The target is a YgiT-type zinc finger domain-containing protein from Betaproteobacteria.

Target sequence: MPTTSSAPRSGSSADPEPPGSCASCGSAGVHESRVRSAFWHQERLVVVEDIPALVCAACGERFYDDATVIALDLLRGEGFPPERARDELRVGVFSLADLKKG

Starting minibinder sequence: GEERVVFVGDKRLRILLEPKKGYVNVKVIIESKDPEYDGTRMYINVDKKGDGFNYSERFLDFPEVRREAKKVTLEYLKEIQ

Structure prediction before any mutation:
């Protein structure tokens, strides 16, 4: 008997399905990770590392807890101050403007 | 579940609220005249204490939408007590 199809809708006060299921694709393959994200802030590209996240193995969607979102909000609100950056990355910049002769 | 509609700036938000065991699953769909943002979907879970968890990545780009979605969800939680 499939457990998901037999989950009660009206006979129980709560759904037994844990929050570990991917809210985007429904997969159960969600795991904890530390991720890196890049953000455009005005005209600057900024990178934040070691972000706690849940990652869906099936679709790649990332999920964050409230404390993480608040911390990122504070960094964004402060303007990602360059004097607080712990490192700098060299980034290649490529253009597709020459994809056709122009 | 239930749907609520609110506006944040020029964005019309459809906020879909589904109660689960111990939390509310929240889906936000943006409707906008800007085709870059129209149809954007975002997800959050909010526990019974009102704390958000499992924010989907798109919420990082839309803090104003995130704040409004959480506000609406907290109002919903009070109503279903």
């Amino acid at each position: 008997m499939p457990t998901t199809s037999s989950a009660p809708r009206s006979g129980s006060s709560a759904d037994p399905e844990p929050p570990g299921s991917c809210a985007s694709c429904g997969s159960a393959g969600v795991h904890e990770s530390r991720v890196r994200s890049a953000f455009w802030h005005q005209e600057r590209l900024v990178v934040v590392e070691d972000i706690p996240a849940l990652v869906c193995a099936a679709c790649g969607e990332r999920f964050y807890d409230d404390a993480t979102v608040i911390a990122l909000d504070l960094l964004r609100g402060e303007g990602f101050p360059p004097e607080r950056a712990r490192d700098e990355l060299r980034v290649g910049v490529f253009s597709l403007a020459d994809l056709k002769k122009g | 579940g239930e749907e609520r509609v609110v506006f944040v700036g020029d964005k019309r938000l459809r906020i879909l609220l589904e109660p689960k065991k111990g939390y509310v699953n929240v889906k936000v769909i943006i409707e906008s005249k800007d085709p870059e943002y129209d149809g954007t979907r975002m997800y959050i879970n909010v526990d019974k204490k009102g704390d958000g968890f499992n924010y989907s990545e798109r919420f990082l780009d839309f803090p104003e939408v995130r704040r409004e979605a959480k506000k609406v969800t907290l109002e919903y939680l009070k109503e279903i007590q």

Every structure and every effect reported here comes from computational prediction rather than measurement.

## Variant 1: K21N/R66Y

Binder K21, in a loop, becomes asparagine, and R66, in the second helix, becomes tyrosine. The starting design has no reliable placement on the target, so neither original residue can be assigned contacts. Carrying K21N/R66Y, the binder is predicted to be impaired in binding relative to the start. Its placement also remains uncertain, leaving the loss unexplained.

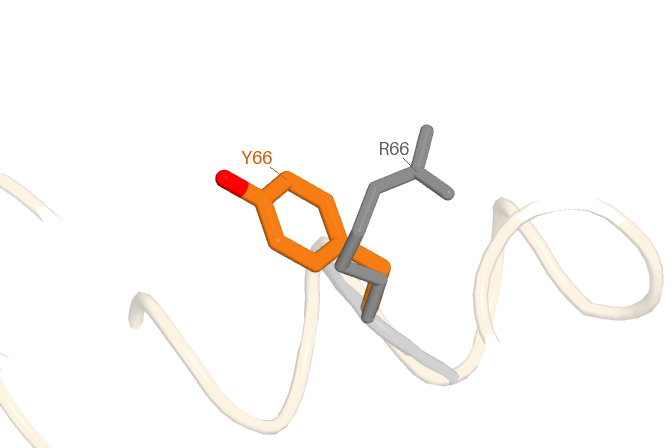
R66Y is shown with the old side chain in gray and the new in orange; target residues, blue in other close-ups, are too distant to be drawn. Only one of the repeated predictions is pictured each time, with dashes for its possible hydrogen bonds; the discussion ignores those that don't recur across predictions.

## Variant 2: K20R/E57L

K20R keeps a positive charge in a binder loop, while E57L replaces an acid in the first helix with a hydrophobic side chain. In this variant, the modelled association with the target is weaker than in the starting design. No dependable binding arrangement emerges to show which change is responsible.

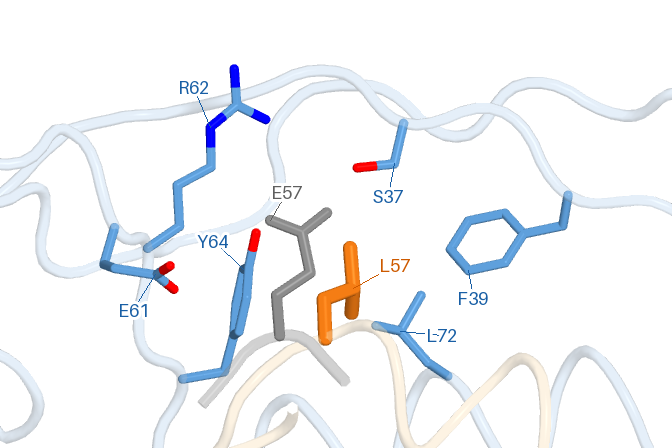
E57L is shown with target S37, F39, E61, R62, Y64 and L72.

## Variant 3: K21D/N25R

K21D reverses the charge at binder loop position 21, and N25R places a long, basic side chain on the third strand. In the prediction, the pair looks neither better nor worse than the starting design, which is retained. Binder R25 forms a hydrogen bond to the backbone of target A23, while D21 finds no lasting partner. That bond brings no evident net benefit in this combination.

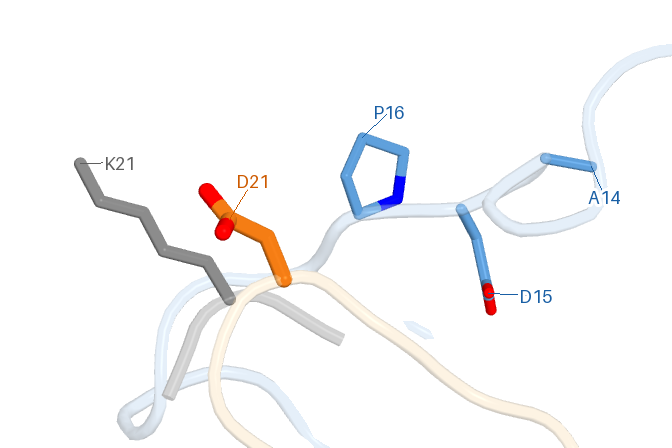
K21D is shown with target A14, D15 and P16.

## Variant 4: G52V/R66H

A flexible loop glycine of the binder, G52, becomes a branched valine, and helical R66 becomes histidine. Compared with the starting design, G52V/R66H is expected to be the weaker binder. Neither design is placed on the target with confidence, so contacts cannot account for the difference.

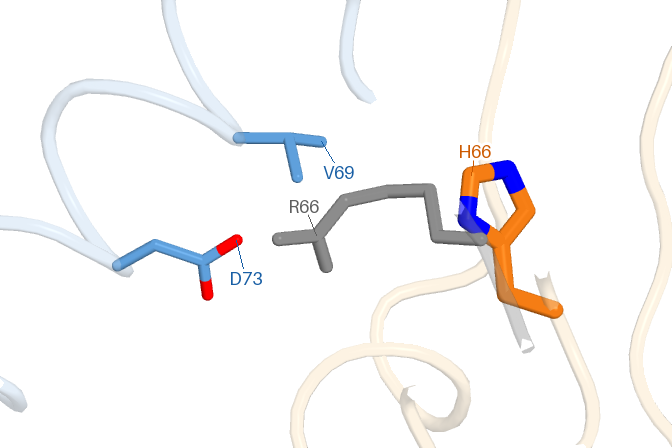
R66H is shown with target V69 and D73.

## Variant 5: N25H/E64K

N25H puts an imidazole ring on the binder's third strand, and E64K reverses a charge in its second helix. Once these changes are introduced, the predicted interaction strengthens greatly, and N25H/E64K becomes the best design so far.

The binder now adopts a defined position, although neither H25 nor K64 touches the target consistently. The benefit may be indirect, perhaps because a more positive binder suits a target surface bearing D65, D66 and D73. Neither change can be credited alone, and both are carried forward.

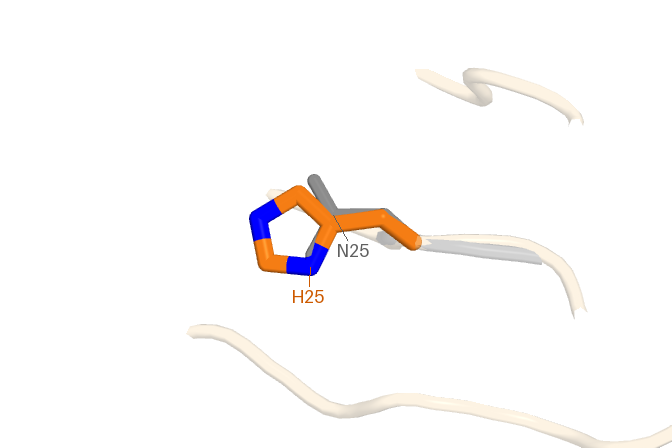
N25H is shown, with no target residue near enough to be drawn.

## Variant 6: Y55F/E57Q

These changes remove the hydroxyl of binder Y55, on the fifth strand, and the charge of E57. In the best design so far, Y55 pairs its backbone with that of target Y64, lies against target Y64, D65, D66 and V69, and hydrogen-bonds to D66. Binder E57 rests on target Y64 and hydrogen-bonds to it.

The computed outcome of Y55F/E57Q is strongly negative for binding, and the binder loses its defined position. Since both replacements roughly preserve shape, the polar chemistry of one or both original side chains probably matters.

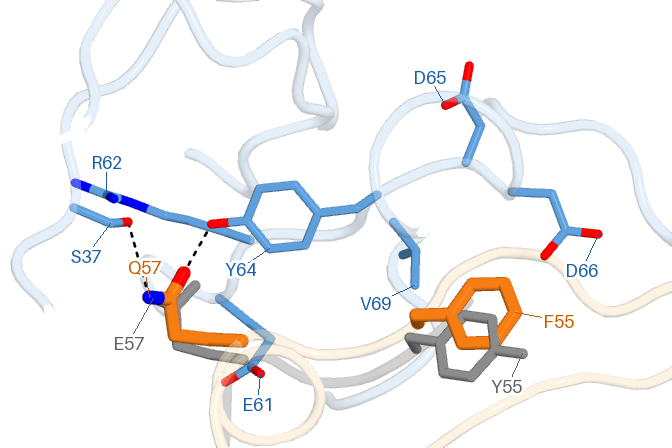
Y55F and E57Q are shown with target residues including R62, Y64, D66 and V69.

## Variant 7: Y55D/P63D

Aspartate replaces both binder Y55, which lies along target Y64 to D66, and P63, which meets target R76 from the second helix. With Y55D/P63D, predicted binding is severely impaired relative to the best design so far. No reliable complex remains. Loss of the aromatic ring and added negative charge near an acidic target surface are plausible causes, though removing the proline may also contribute.

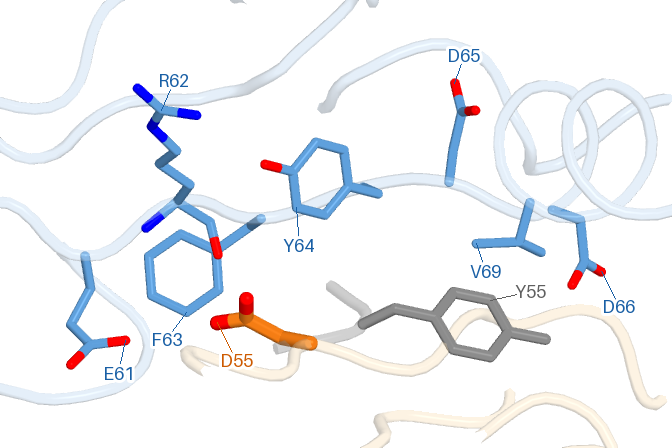
Y55D is shown with target E61 through D66 and V69.

## Variant 8: Y55F/R66D

Binder Y55, a hydrogen-bond partner of target D66, again loses its hydroxyl, now alongside a charge reversal at binder R66. That arginine lies against target V69 and forms a salt bridge with target D73. In the Y55F/R66D variant, the modelled association is far weaker than in the best design so far, and the placement becomes uncertain. An aspartate facing target D73 would probably be repelled, compounding any cost of the missing hydroxyl.

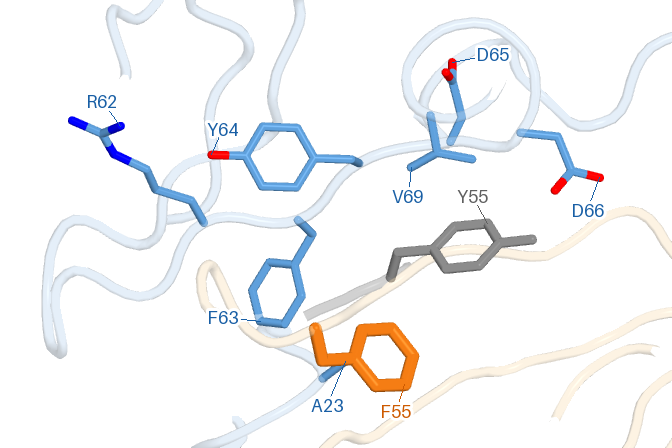
Y55F is shown with target residues including Y64, D65, D66 and V69.

## Variant 9: Y43F/R66E

Binder Y43, on the fourth strand, sits against target S24 and F63 and becomes phenylalanine. Binder R66, the partner of target D73, becomes glutamate. As modelled, Y43F/R66E looks like a large step backward, with no settled position on the target. A second acid at position 66 again accompanies a loss, which is consistent with repulsion from target D73, although the share of Y43F is unknown.

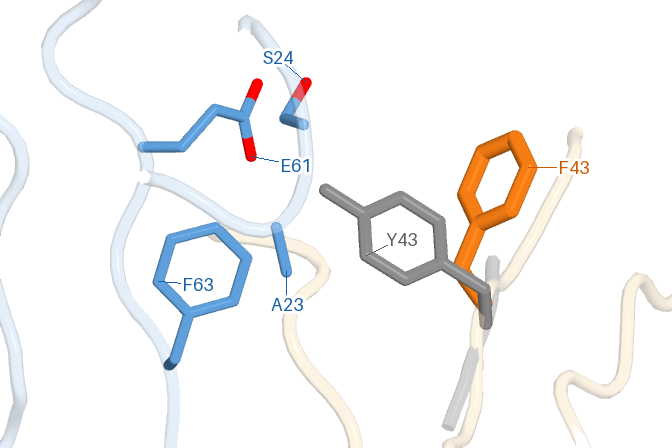
Y43F is shown with target A23, S24, E61 and F63.

## Variant 10: D51K/R66I

D51K reverses a binder loop charge that sits close to the similarly charged target D66. R66I puts a hydrophobic residue in place of the arginine that reaches target V69 and D73. Against the best design so far, this variant is predicted to be much the weaker binder.

The binder shifts, with K51 lying against target D66 and I66 only grazing target V69. Binder E57 gains a salt bridge with target R62, but binder G52 loses its backbone hydrogen bonds to target D66, and neither position 66 nor R67 now pairs with target D73. The losses at D73 may outweigh any relief of repulsion in the loop.

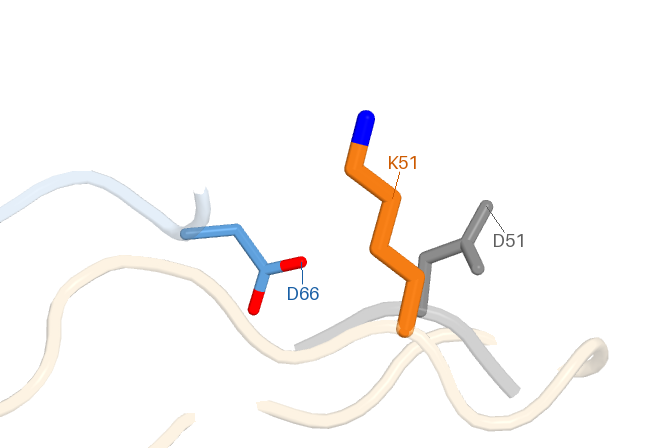
D51K is shown with target D66.

## Variant 11: P63W/R67N

Both changes fall in the binder's second helix, where P63 touches target R76 and R67 forms a salt bridge with target D73. Once P63W/R67N is introduced, the computed interaction weakens sharply. Despite its size, W63 only brushes target D73 and R76, and N67 makes no persistent contact. The tryptophan apparently offers too little packing to make up for the lost charge pair.

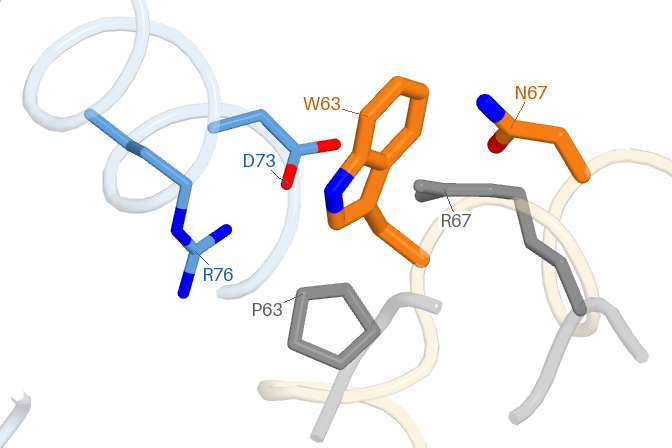
P63W and R67N are shown with target D73 and R76.

## Variant 12: F53H/R67Q

Binder F53, on the fifth strand, has only marginal contact with target Y64 and becomes histidine. Binder R67, paired with target D73, becomes neutral glutamine. Relative to the best design so far, the computed effect on binding is strongly negative, and the binder can no longer be placed reliably. Removing the salt bridge may be responsible, or the more polar histidine may unsettle the strand that carries Y55.

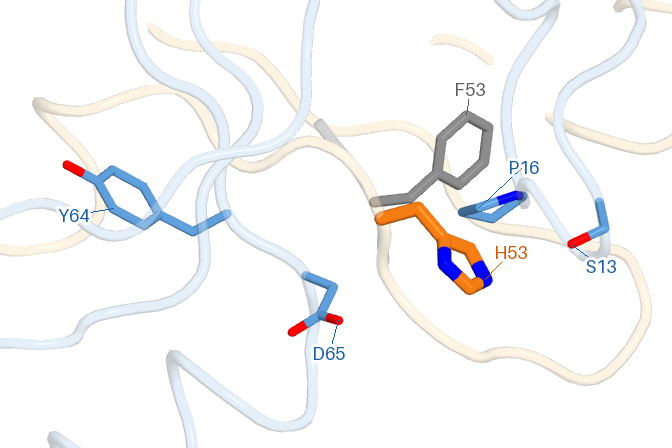
F53H is shown with target S13, P16, Y64 and D65.

## Variant 13: E57A/L60V

Two side chains of the binder's first helix are shortened. E57 hydrogen-bonds to target Y64, while L60 nestles among target F39, Y64 and L72 and bonds through its backbone to target R76. Carrying E57A/L60V, the binder is predicted to be greatly impaired compared with the best design so far. Its position is unresolved, but alanine cannot supply the side-chain hydrogen bond, and valine may be too short to fill the hydrophobic patch.

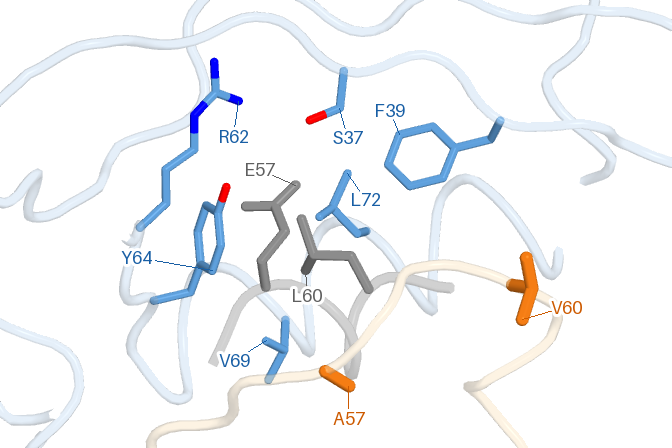
E57A and L60V are shown with target residues including F39, R62, Y64 and L72.

## Variant 14: L60D/R66K

L60D puts an acid where binder leucine meets target F39, Y64 and L72, and R66K keeps the positive charge facing target D73. In this variant, the expected association is far weaker than in the best design so far, and no well-defined complex forms. Burying a charge against hydrophobic residues is a likely cost, so the pair does not reveal whether lysine alone could stand in for arginine.

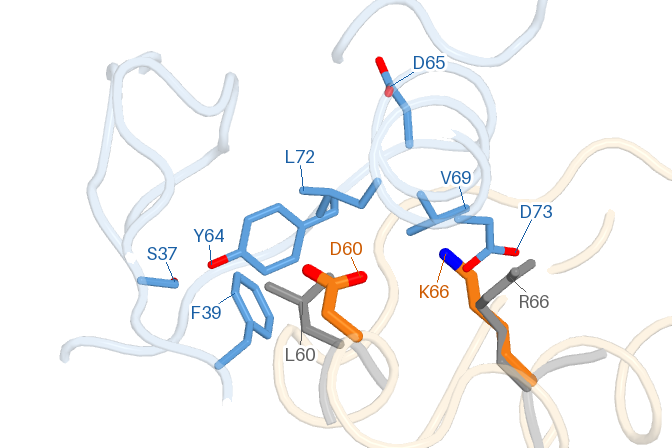
L60D and R66K are shown with target residues including F39, Y64, L72 and D73.

## Variant 15: Y43Q/L60Y

Y43Q removes the binder ring that lies against target S24 and F63, and L60Y introduces a ring at the patch around target F39 and L72. In the prediction, this looks like a major setback. The placement is again uncertain. Tyrosine may be too bulky or polar for the leucine site, and glutamine may fail to reproduce the packing of Y43.

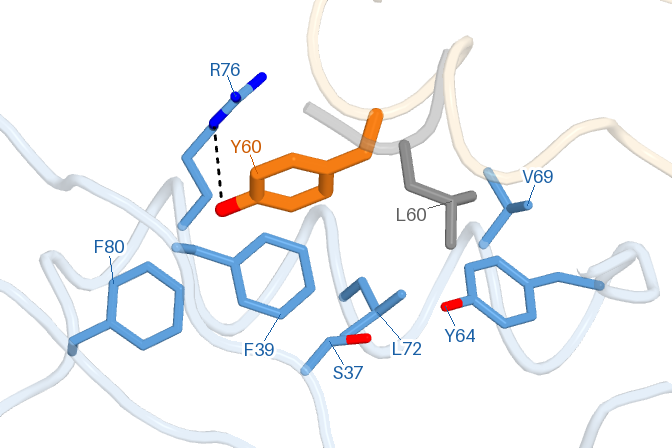
L60Y is shown with target residues including F39, Y64, L72, R76 and F80.

## Variant 16: N45S/T73V

N45S shortens a side chain on the binder's fourth strand, and T73V exchanges a hydroxyl for a methyl group in its second helix. Neither original residue touches the target consistently. Versus the best design so far, N45S/T73V is predicted to be much the stronger binder, and both changes are kept.

The binder shifts, bringing S45 against target P19. Binder Y23 gains a hydrogen bond to target S21, and binder H25 now lies against target S21 and A23. Binder D51 no longer sits close to the like charge of target D66, although G52 gives up its backbone hydrogen bonds to that residue. The smaller serine may let the sheet approach the target loop, while V73, which has no steady target contact, may act through the binder's own fold. Their contributions cannot be separated.

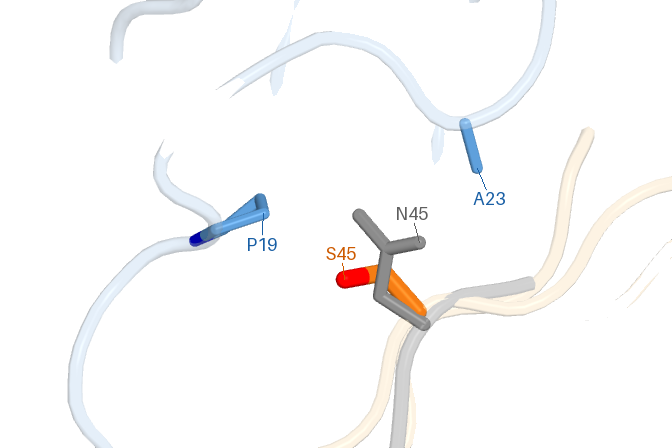
N45S is shown with target P19 and A23.

## The final design and what the target favors

The best design overall is N25H/N45S/E64K/T73V, which has a confidently modelled interface and is predicted to bind far better than the start.

Final sequence: GEERVVFVGDKRLRILLEPKKGYVHVKVIIESKDPEYDGTRMYISVDKKGDGFNYSERFLDFPKVRREAKKVVLEYLKEIQ

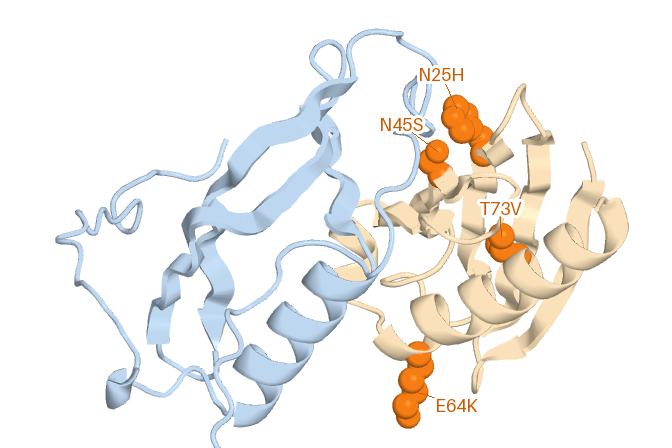
The whole final complex is shown with the target in pale blue, the binder in pale orange and the side chains that differ from the start as orange spheres.

The predictions favor a binder that pairs its backbone with the target strand at R62 and Y64, through binder E57 and Y55, with N54 and S56 packing alongside. Tyrosine suits position 55, offering a ring for packing and a hydroxyl for bonding near target D66, and glutamate suits position 57, beside target Y64. A medium-sized aliphatic residue, leucine, fits position 60 against target F39, Y64, V69 and L72. Positive side chains on the second helix complement the target's acids, with binder R66 meeting D73 and binder K70 meeting D66.

At the target loop from P19 to S24, the predictions favor aromatic residues with polar groups at binder positions 23, 25 and 43, together with a small serine at 45. Binder K64 and V73 accompany the gains without steady target contacts, so positions outside the interface also merit attention.

Because every variant carries two changes, these preferences remain inferences. Within that limit, the predictions disfavor acidic or neutral replacements for binder R66 and R67, removal of the polar groups of Y55 and E57, and a shorter, charged or bulkier side chain in place of L60.